# Side-chain replacements in a minibinder against a DUF4377 domain-containing protein

Target, the DUF4377 domain-containing protein: MIKFLKTTKILFATLALLAFFTSCEKTEQPIKLRVNQFKQTAVAVGPIMTLSIQKETQIGTQNWTPLYGDIVGFEYQPGYIYDLLVTEVEILNPPADGSQKGYQLKQILTKTKVSSNDNFTLDLKLNDTIFVKGSLSAGYNILEQVDIDCSNLCTDFNNLLQSNAVKIRGKFTLNSNGSIKLIELTTD

Starting minibinder, 85 residues: NSANTKMPPDHFLQYLFSLAVKLDKKIDKKEAKGEPGVEELEKLLEELEKVYAYFDEQKKKGPDEPLDFSEQRSFLLEVVKAINQ

Structure prediction before any mutation:
């Protein structure tokens, strides 16, 4: 009985708020974003994985940029390169902040499945930040989110992770089971 | 300093904003289910909003200078933990 009354009040209040807010969004010119086949490692307060994007004139270059937020309305699936049309919007219902803009999906222009030979590069260690967890015996992973198939590079990988290397990068392909296969290691 | 304590202003504010959105969504889910712990999350969100406002103001003063969050780092890790539990 109390649950029914509470639910009804919430539904009416929510519908009224949605009606008011849907008319307040500022329209801006759409922007093209390319989204890479796999997320990238990045450093925020701690190590994280983000969408890896190219914006406008960056599209088609060799450089990818981490996106520290989300694209509203976008359901990311690894293994595809996306070309998106998005708008920059002020998120009208954030708890307090007001001025930061987000991206909202307007259209998926293309969704191209990558081939088994398409690759991507991840930072595995950057200065004092190590993105790799696990061990040679237990298996390696990135931040407990994706398993690494180190293939024929397992010994070299283990040695580099134990070394004084400041930067370690891996080139990978995506396996059908969602793990990533290590095909090249580089260090500086 | 071995821990990350500085970020480019636009990247850091974008990250803080994403944390606030995630906390707000978690609060809404717990309220809808009648689960305990909403008041603690609301306190974290209120403090996070103050942190965002502080750094938004720092960006205005030096828009090309990295934002130093060393004093807030422990609090931000607490927010991340609360989002993921």
């Amino acid at each position: 009985m109390i649950k029914f009354l509470k639910t009804t009040k919430i539904l009416f209040a929510t519908l009224a708020l949605l009606a008011f807010f849907t008319s307040c969004e500022k329209t801006e010119q759409p922007i093209k974003l390319r989204v890479n086949q796999f997320k990238q490692t990045a450093v925020a307060v701690g190590p994280i994985m983000t969408l890896s994007i190219q914006k406008e004139t960056q599209i088609g270059t060799q450089n990818w940029t981490p996106l520290y937020g989300d694209i509203v309305g976008f359901e990311y699936q690894p293994g595809y390169i996306y070309d998106l049309l998005v708008t920059e919007v002020e998120i009208l219902n954030p708890p307090a902040d007001g001025s930061q803009k987000g991206y909202q999906l307007k259209q998926i222009l293309t969704k191209t499945k990558v081939s088994s030979n398409d690759n991507f590069t991840l930072d595995l260690k950057l200065n004092d930040t190590i993105f790799v967890k696990g061990s040679l015996s237990a298996g390696y992973n990135i931040l407990e989110q994706v398993d690494i198939d180190c293939s024929n590079l397992c010994t070299d990988f283990n040695n580099l992770l134990q070394s004084n290397a400041v930067k370690i990068r891996g080139k990978f392909t995506l396996n059908s089971n969602g793990s990533i296969k290590l095909i090249e290691l580089t260090t500086d | 300093n071995s821990a990350n304590t500085k970020m480019p202003p636009d990247h850091f504010l974008q990250y803080l904003f994403s944390l606030a959105v995630k906390l707000d969504k978690k609060i809404d889910k717990k309220e809808a289910k009648g689960e305990p712990g909403v008041e603690e999350l609301e306190k974290l969100l209120e403090e996070l909003e103050k942190v965002y406002a502080y750094f938004d103001e720092q960006k205005k003063k030096g828009p090309d200078e990295p934002l130093d969050f060393s004093e807030q780092r422990s609090f931000l890790l607490e927010v991340v933990k609360a989002i993921n539990q």

The site is mostly loops, in three stretches of the target: V43 to V45, T65 to D70, and V89 to G102. The binder starts with helix 1 against all three, helix 2 reaching target Q100, and helix 3 covering target V45.

All structures here are computed models, and the binding outcomes are predictions drawn from them, not measurements. Each mutant is built on and compared with the template, the best design so far.

## 1. Y52S

The Y52S mutant is predicted to bind about as well as the template, which stays unchanged. In helix 2, binder Y52 hydrogen-bonds to the backbone of target Q100, whereas serine only grazes target L92. The pose shifts, and target K101 gains contacts with binder Q14 and F17 and a salt bridge to binder D56, which may offset the loss.

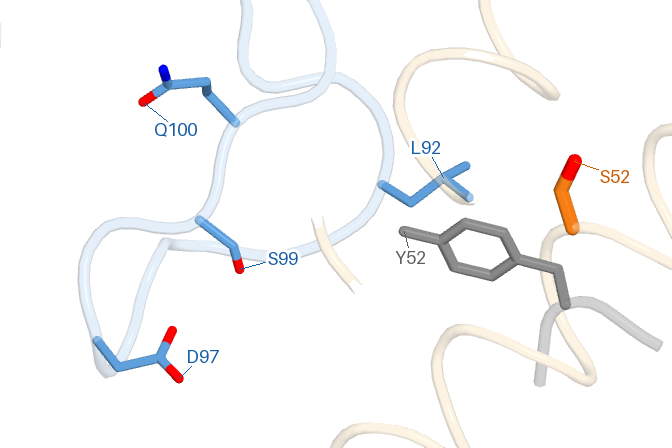
Y52S near target L92, D97, S99 and Q100, with the old side chain gray, the new one orange and target residues blue. Here and below, any dashes link polar atoms that lie close in one sampled model; the description keeps to bonds found in a majority of the models.

## 2. Y15K

If Y15K goes in, the template is expected to remain the better binder by far. Binder Y15, in helix 1, lies against target A44 and V45; with lysine there, the binder cannot be placed reliably. A flexible, charged side chain is probably a poor substitute for a ring on this nonpolar patch.

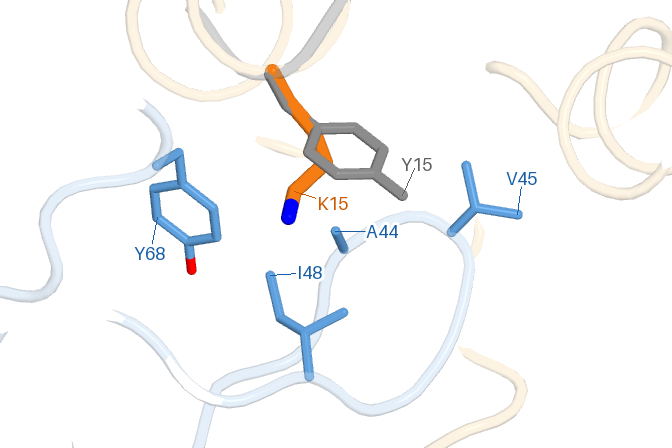
Y15K laid onto the earlier design's pose, with target A44, V45, I48 and Y68.

## 3. F69H

With F69H, the modeled complex is strongly destabilized. Binder F69 sits in a loop and rests on target V45, which histidine hardly reaches. The pose shifts, and binder N4 loses its hydrogen bond to the backbone of target A44. The valine seems to prefer a larger, more hydrophobic ring.

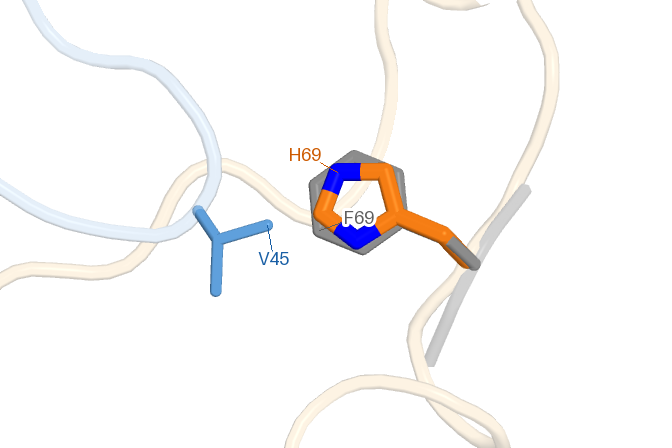
F69H beside target V45, with the old binder laid onto the new pose.

## 4. F17Y

For F17Y, binding is predicted to rise, and this mutant becomes the template. In helix 1, binder F17 leans on target I91. Tyrosine keeps that contact, adds target L92 and K101, and hydrogen-bonds to the backbone of I91 and L92. In the shifted pose, binder H11 meets target P66 and binder V21 meets target I91 and L92. The added hydroxyl likely anchors the helix without sacrificing aromatic packing.

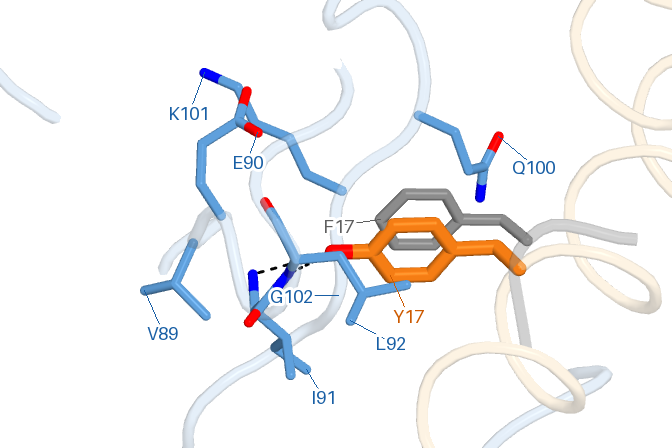
F17Y among target E90, I91, L92 and K101.

## 5. H11L

The H11L mutant is predicted to be a much weaker binder than the template. Binder H11, early in helix 1, contacts target P66 and Y68, while leucine keeps only Y68. The binder moves, costing its Y17 the backbone hydrogen bonds and its V21 the contact with target I91. Histidine's flat ring may help keep the whole helix aligned.

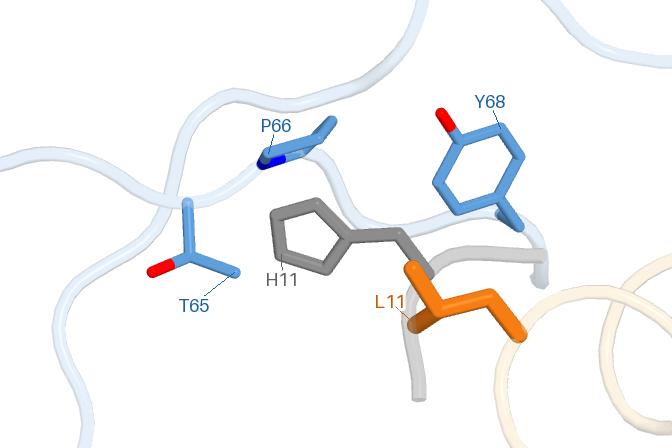
H11L with target T65, P66 and Y68.

## 6. S18D

With S18D in place, the mutant is expected to outperform the template, so the replacement is carried forward. Binder S18, in helix 1, only brushes target Y68 and G69, and aspartate fits more closely against both. However, it brings a negative charge near target D70, and binder S2 loosens from target D128. Better packing may outweigh the repulsion, but the contacts do not fully explain the gain.

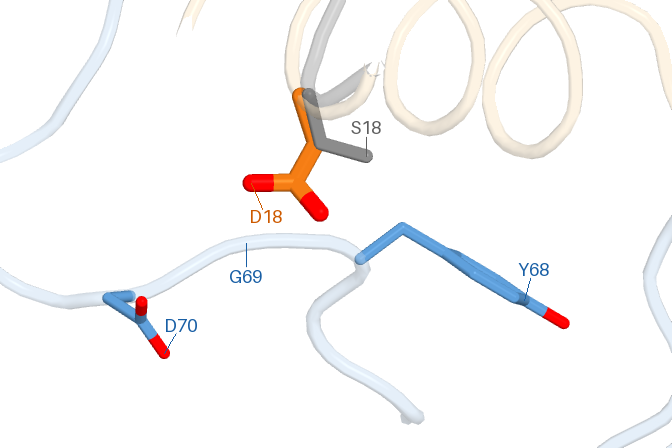
S18D with target Y68, G69 and D70.

## 7. S2T and R73L

Modeling S2T with R73L gives a much less stable complex. At binder loop position 2, either residue only skims the target around D128. In helix 3, binder R73 hydrogen-bonds to the backbone of target V45; leucine offers nonpolar contact instead, and the pose shifts. Losing the long, polar side chain is a plausible cause, but neither replacement is tested alone.

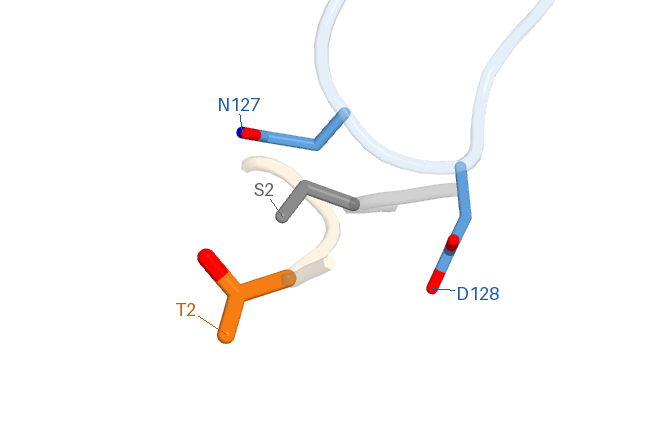
S2T near target N127 and D128, with the old binder laid onto the new pose.

## 8. A20L and D24Y

For A20L with D24Y, predicted binding rises, and both join the template. These helix 1 positions touch target L92 before and after, but larger, more hydrophobic side chains probably enclose it better. Elsewhere, binder L13 takes over from Q14 against target Q100, binder A53 meets target D97, and binder Y52 gains a hydrogen bond to the backbone of target S99. The gain belongs to the pair.

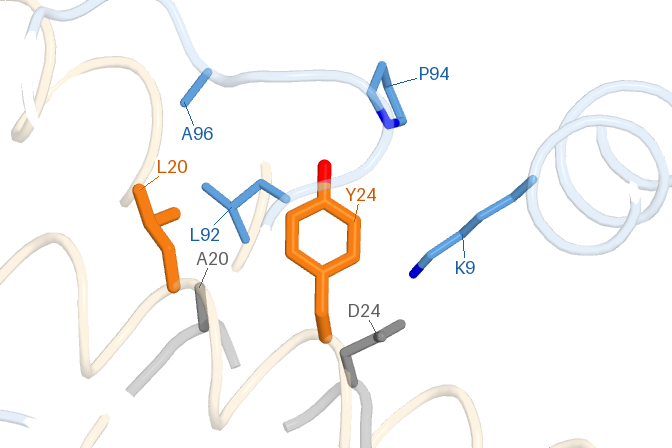
A20L and D24Y with target L92, P94 and A96.

## 9. L20S

As a variant of the template, L20S is a far weaker binder in the prediction. Binder L20 sits against target L92, which the small, polar serine scarcely touches. Binder Y17 also loses a hydrogen bond to target E90, and binder Y52 and D56 lose packing against target A96 and G98, respectively. This suggests that leucine supports the fit along the whole target loop.

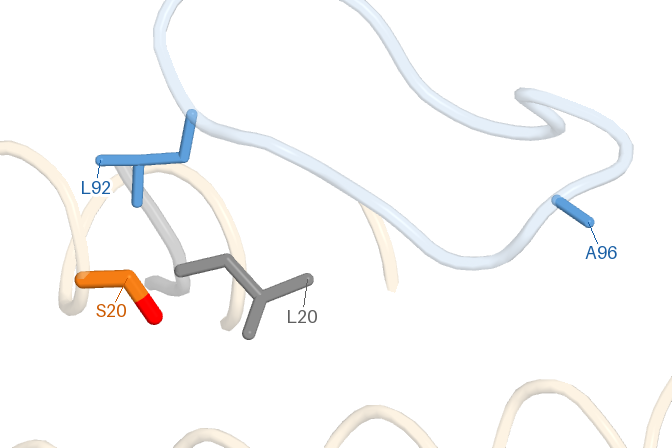
L20S with target L92 and A96.

## 10. Y52S

If Y52S is made at this stage, the template is predicted to bind far better than the mutant. Binder Y52 now lies against target A96, D97, G98 and Q100 and hydrogen-bonds to the backbone of S99 and Q100. Serine manages only a hydrogen bond to Q100. Binder H11 also leaves target P66, and binder Y17 loses its bonds to target E90 and I91. The same replacement is neutral in mutant 1, probably because the tyrosine does much less in that design.

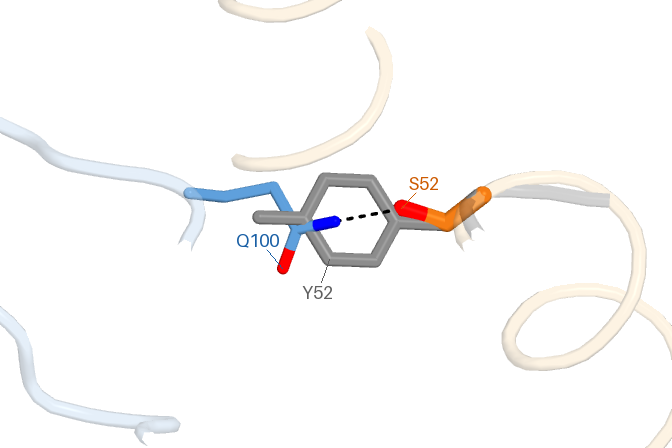
Y52S beside target Q100, with the old binder laid onto the new pose.

## 11. Y17H

When Y17H is modeled, the complex is destabilized. Histidine retains binder Y17's contacts with target I91, Q100 and K101, but loses L92 and the hydrogen bonds to E90 and the I91 backbone. Binder Y52 and D56 also release the backbone of target S99. The shorter ring presumably cannot reach the tyrosine hydroxyl's partners.

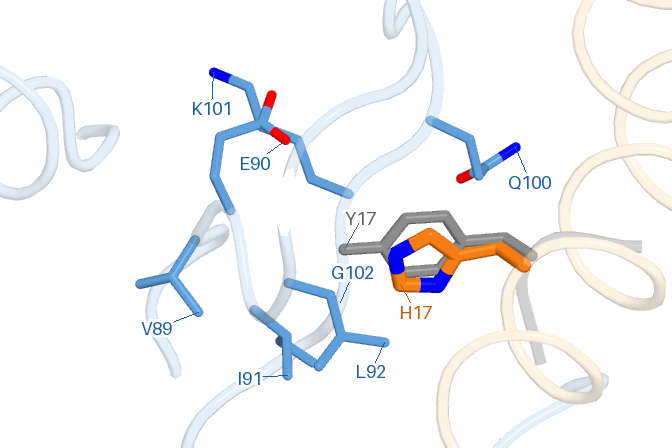
Y17H among target E90, I91, L92, Q100 and K101.

## 12. Y15M and L20V

For Y15M with L20V, binding is expected to fall sharply. In the template, binder Y15 covers target A44, V45 and Y68, and binder L20 covers target L92. The mutant has no trustworthy pose, so its contacts are unknown. Both new residues are nonpolar but smaller, suggesting that size or shape matters at one or both positions.

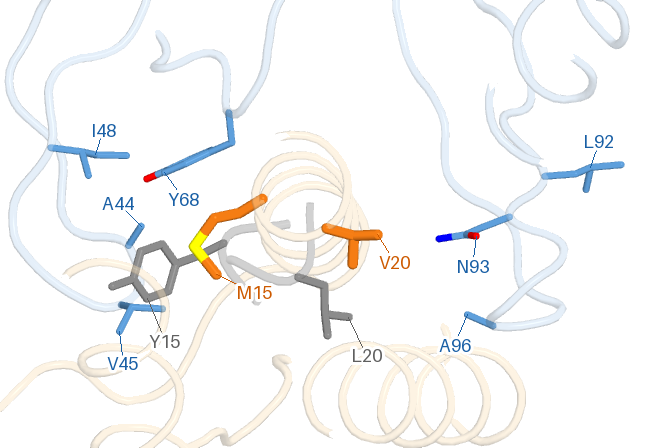
Y15M and L20V with target A44, V45, Y68 and L92.

## 13. Y54F

The Y54F mutant is predicted to be about as effective a binder as the template, and is not kept. Neither ring at this helix 2 position makes lasting contact with the target, so the hydroxyl probably adds little to the interface.

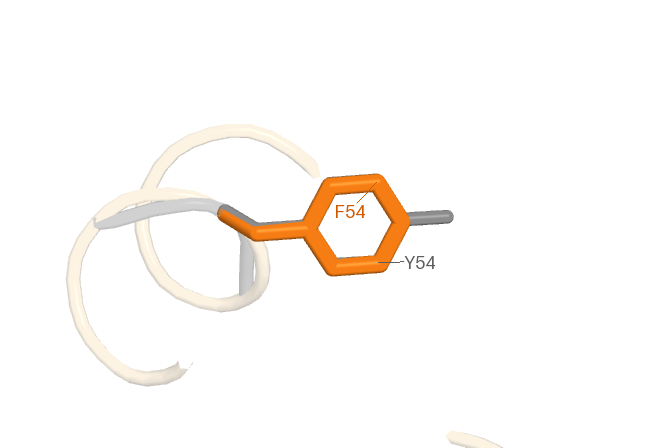
Y54F, with no target residue close enough to draw.

## 14. V21Q

If V21Q goes in, the template is expected to stay ahead. Binder V21, in helix 1, touches target I91 and L92, and glutamine keeps only L92. Binder L13 and D18 lose packing against target Q100 and Y68, respectively, and binder Y17 loses its bond to target E90. A compact hydrophobic side chain seems to suit this spot better than a flexible amide.

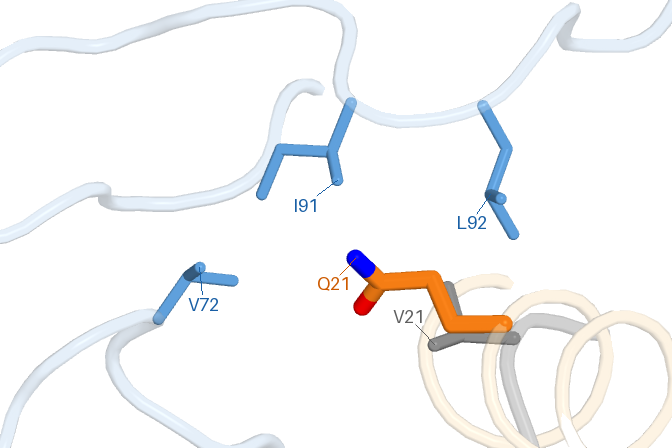
V21Q with target V72, I91 and L92.

## 15. D28Y

With D28Y, the modeled complex is essentially unaffected, and the template stands. Neither side chain at this helix 1 position engages the target steadily, so the added ring apparently has nothing to cover.

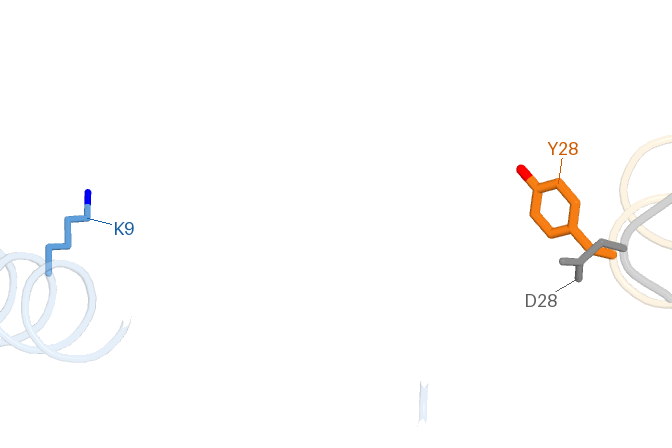
D28Y with target K9.

## 16. F69Y and R73K

For F69Y with R73K, binding is predicted to hold roughly level, and the template is retained. Binder Y69 keeps phenylalanine's contact with target V45 and adds a hydrogen bond to the A44 backbone. Binder K73 lacks arginine's bond to the backbone of target V45, binder N4 lets go of target V43 and A44, and binder D18 is no longer close to target D70. Gains and losses may cancel.

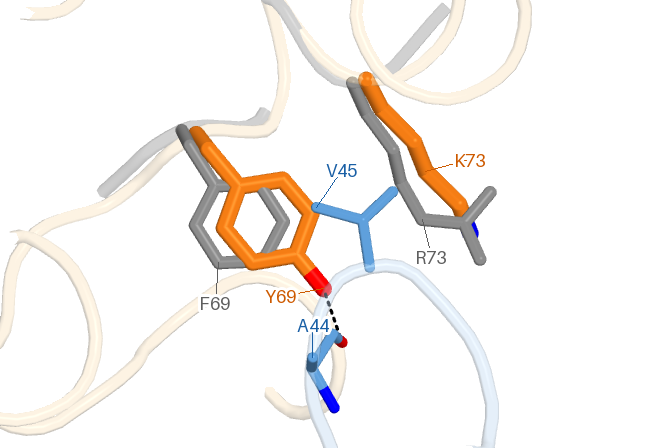
F69Y and R73K with target A44 and V45.

## The best design and what the target wants

Mutant 8 is the best overall, carrying F17Y, S18D, A20L and D24Y. It is predicted to bind far better than the start, with a confidently modeled interface.

Final sequence: NSANTKMPPDHFLQYLYDLLVKLYKKIDKKEAKGEPGVEELEKLLEELEKVYAYFDEQKKKGPDEPLDFSEQRSFLLEVVKAINQ

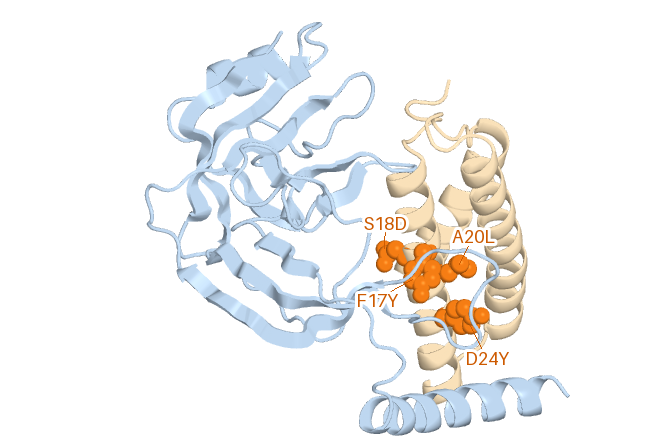
The final complex, with the target pale blue, the binder pale orange and the side chains of F17Y, S18D, A20L and D24Y as orange spheres.

The predictions favor hydrophobic cover for the target's loops, combined with hydrogen bonds to their backbone. Around target I91 and L92, that means tyrosine at binder position 17, with nonpolar L20 and V21 alongside; binder Y24 is supported only together with L20. Once these are present, binder Y52 is needed against target A96 to Q100.

Near target P66 to G69, the predictions prefer binder H11 to leucine and D18 to serine, despite the nearby negative charge. Target A44 and V45 favor large aromatic rings at binder positions 15 and 69, and possibly a long, basic residue at 73.

The changes to avoid are those that shrink the hydrophobic anchors or exchange them for strongly polar or charged residues. Binder positions 54 and 28 lie outside the steady interface, and the replacements tried there leave predicted binding about the same.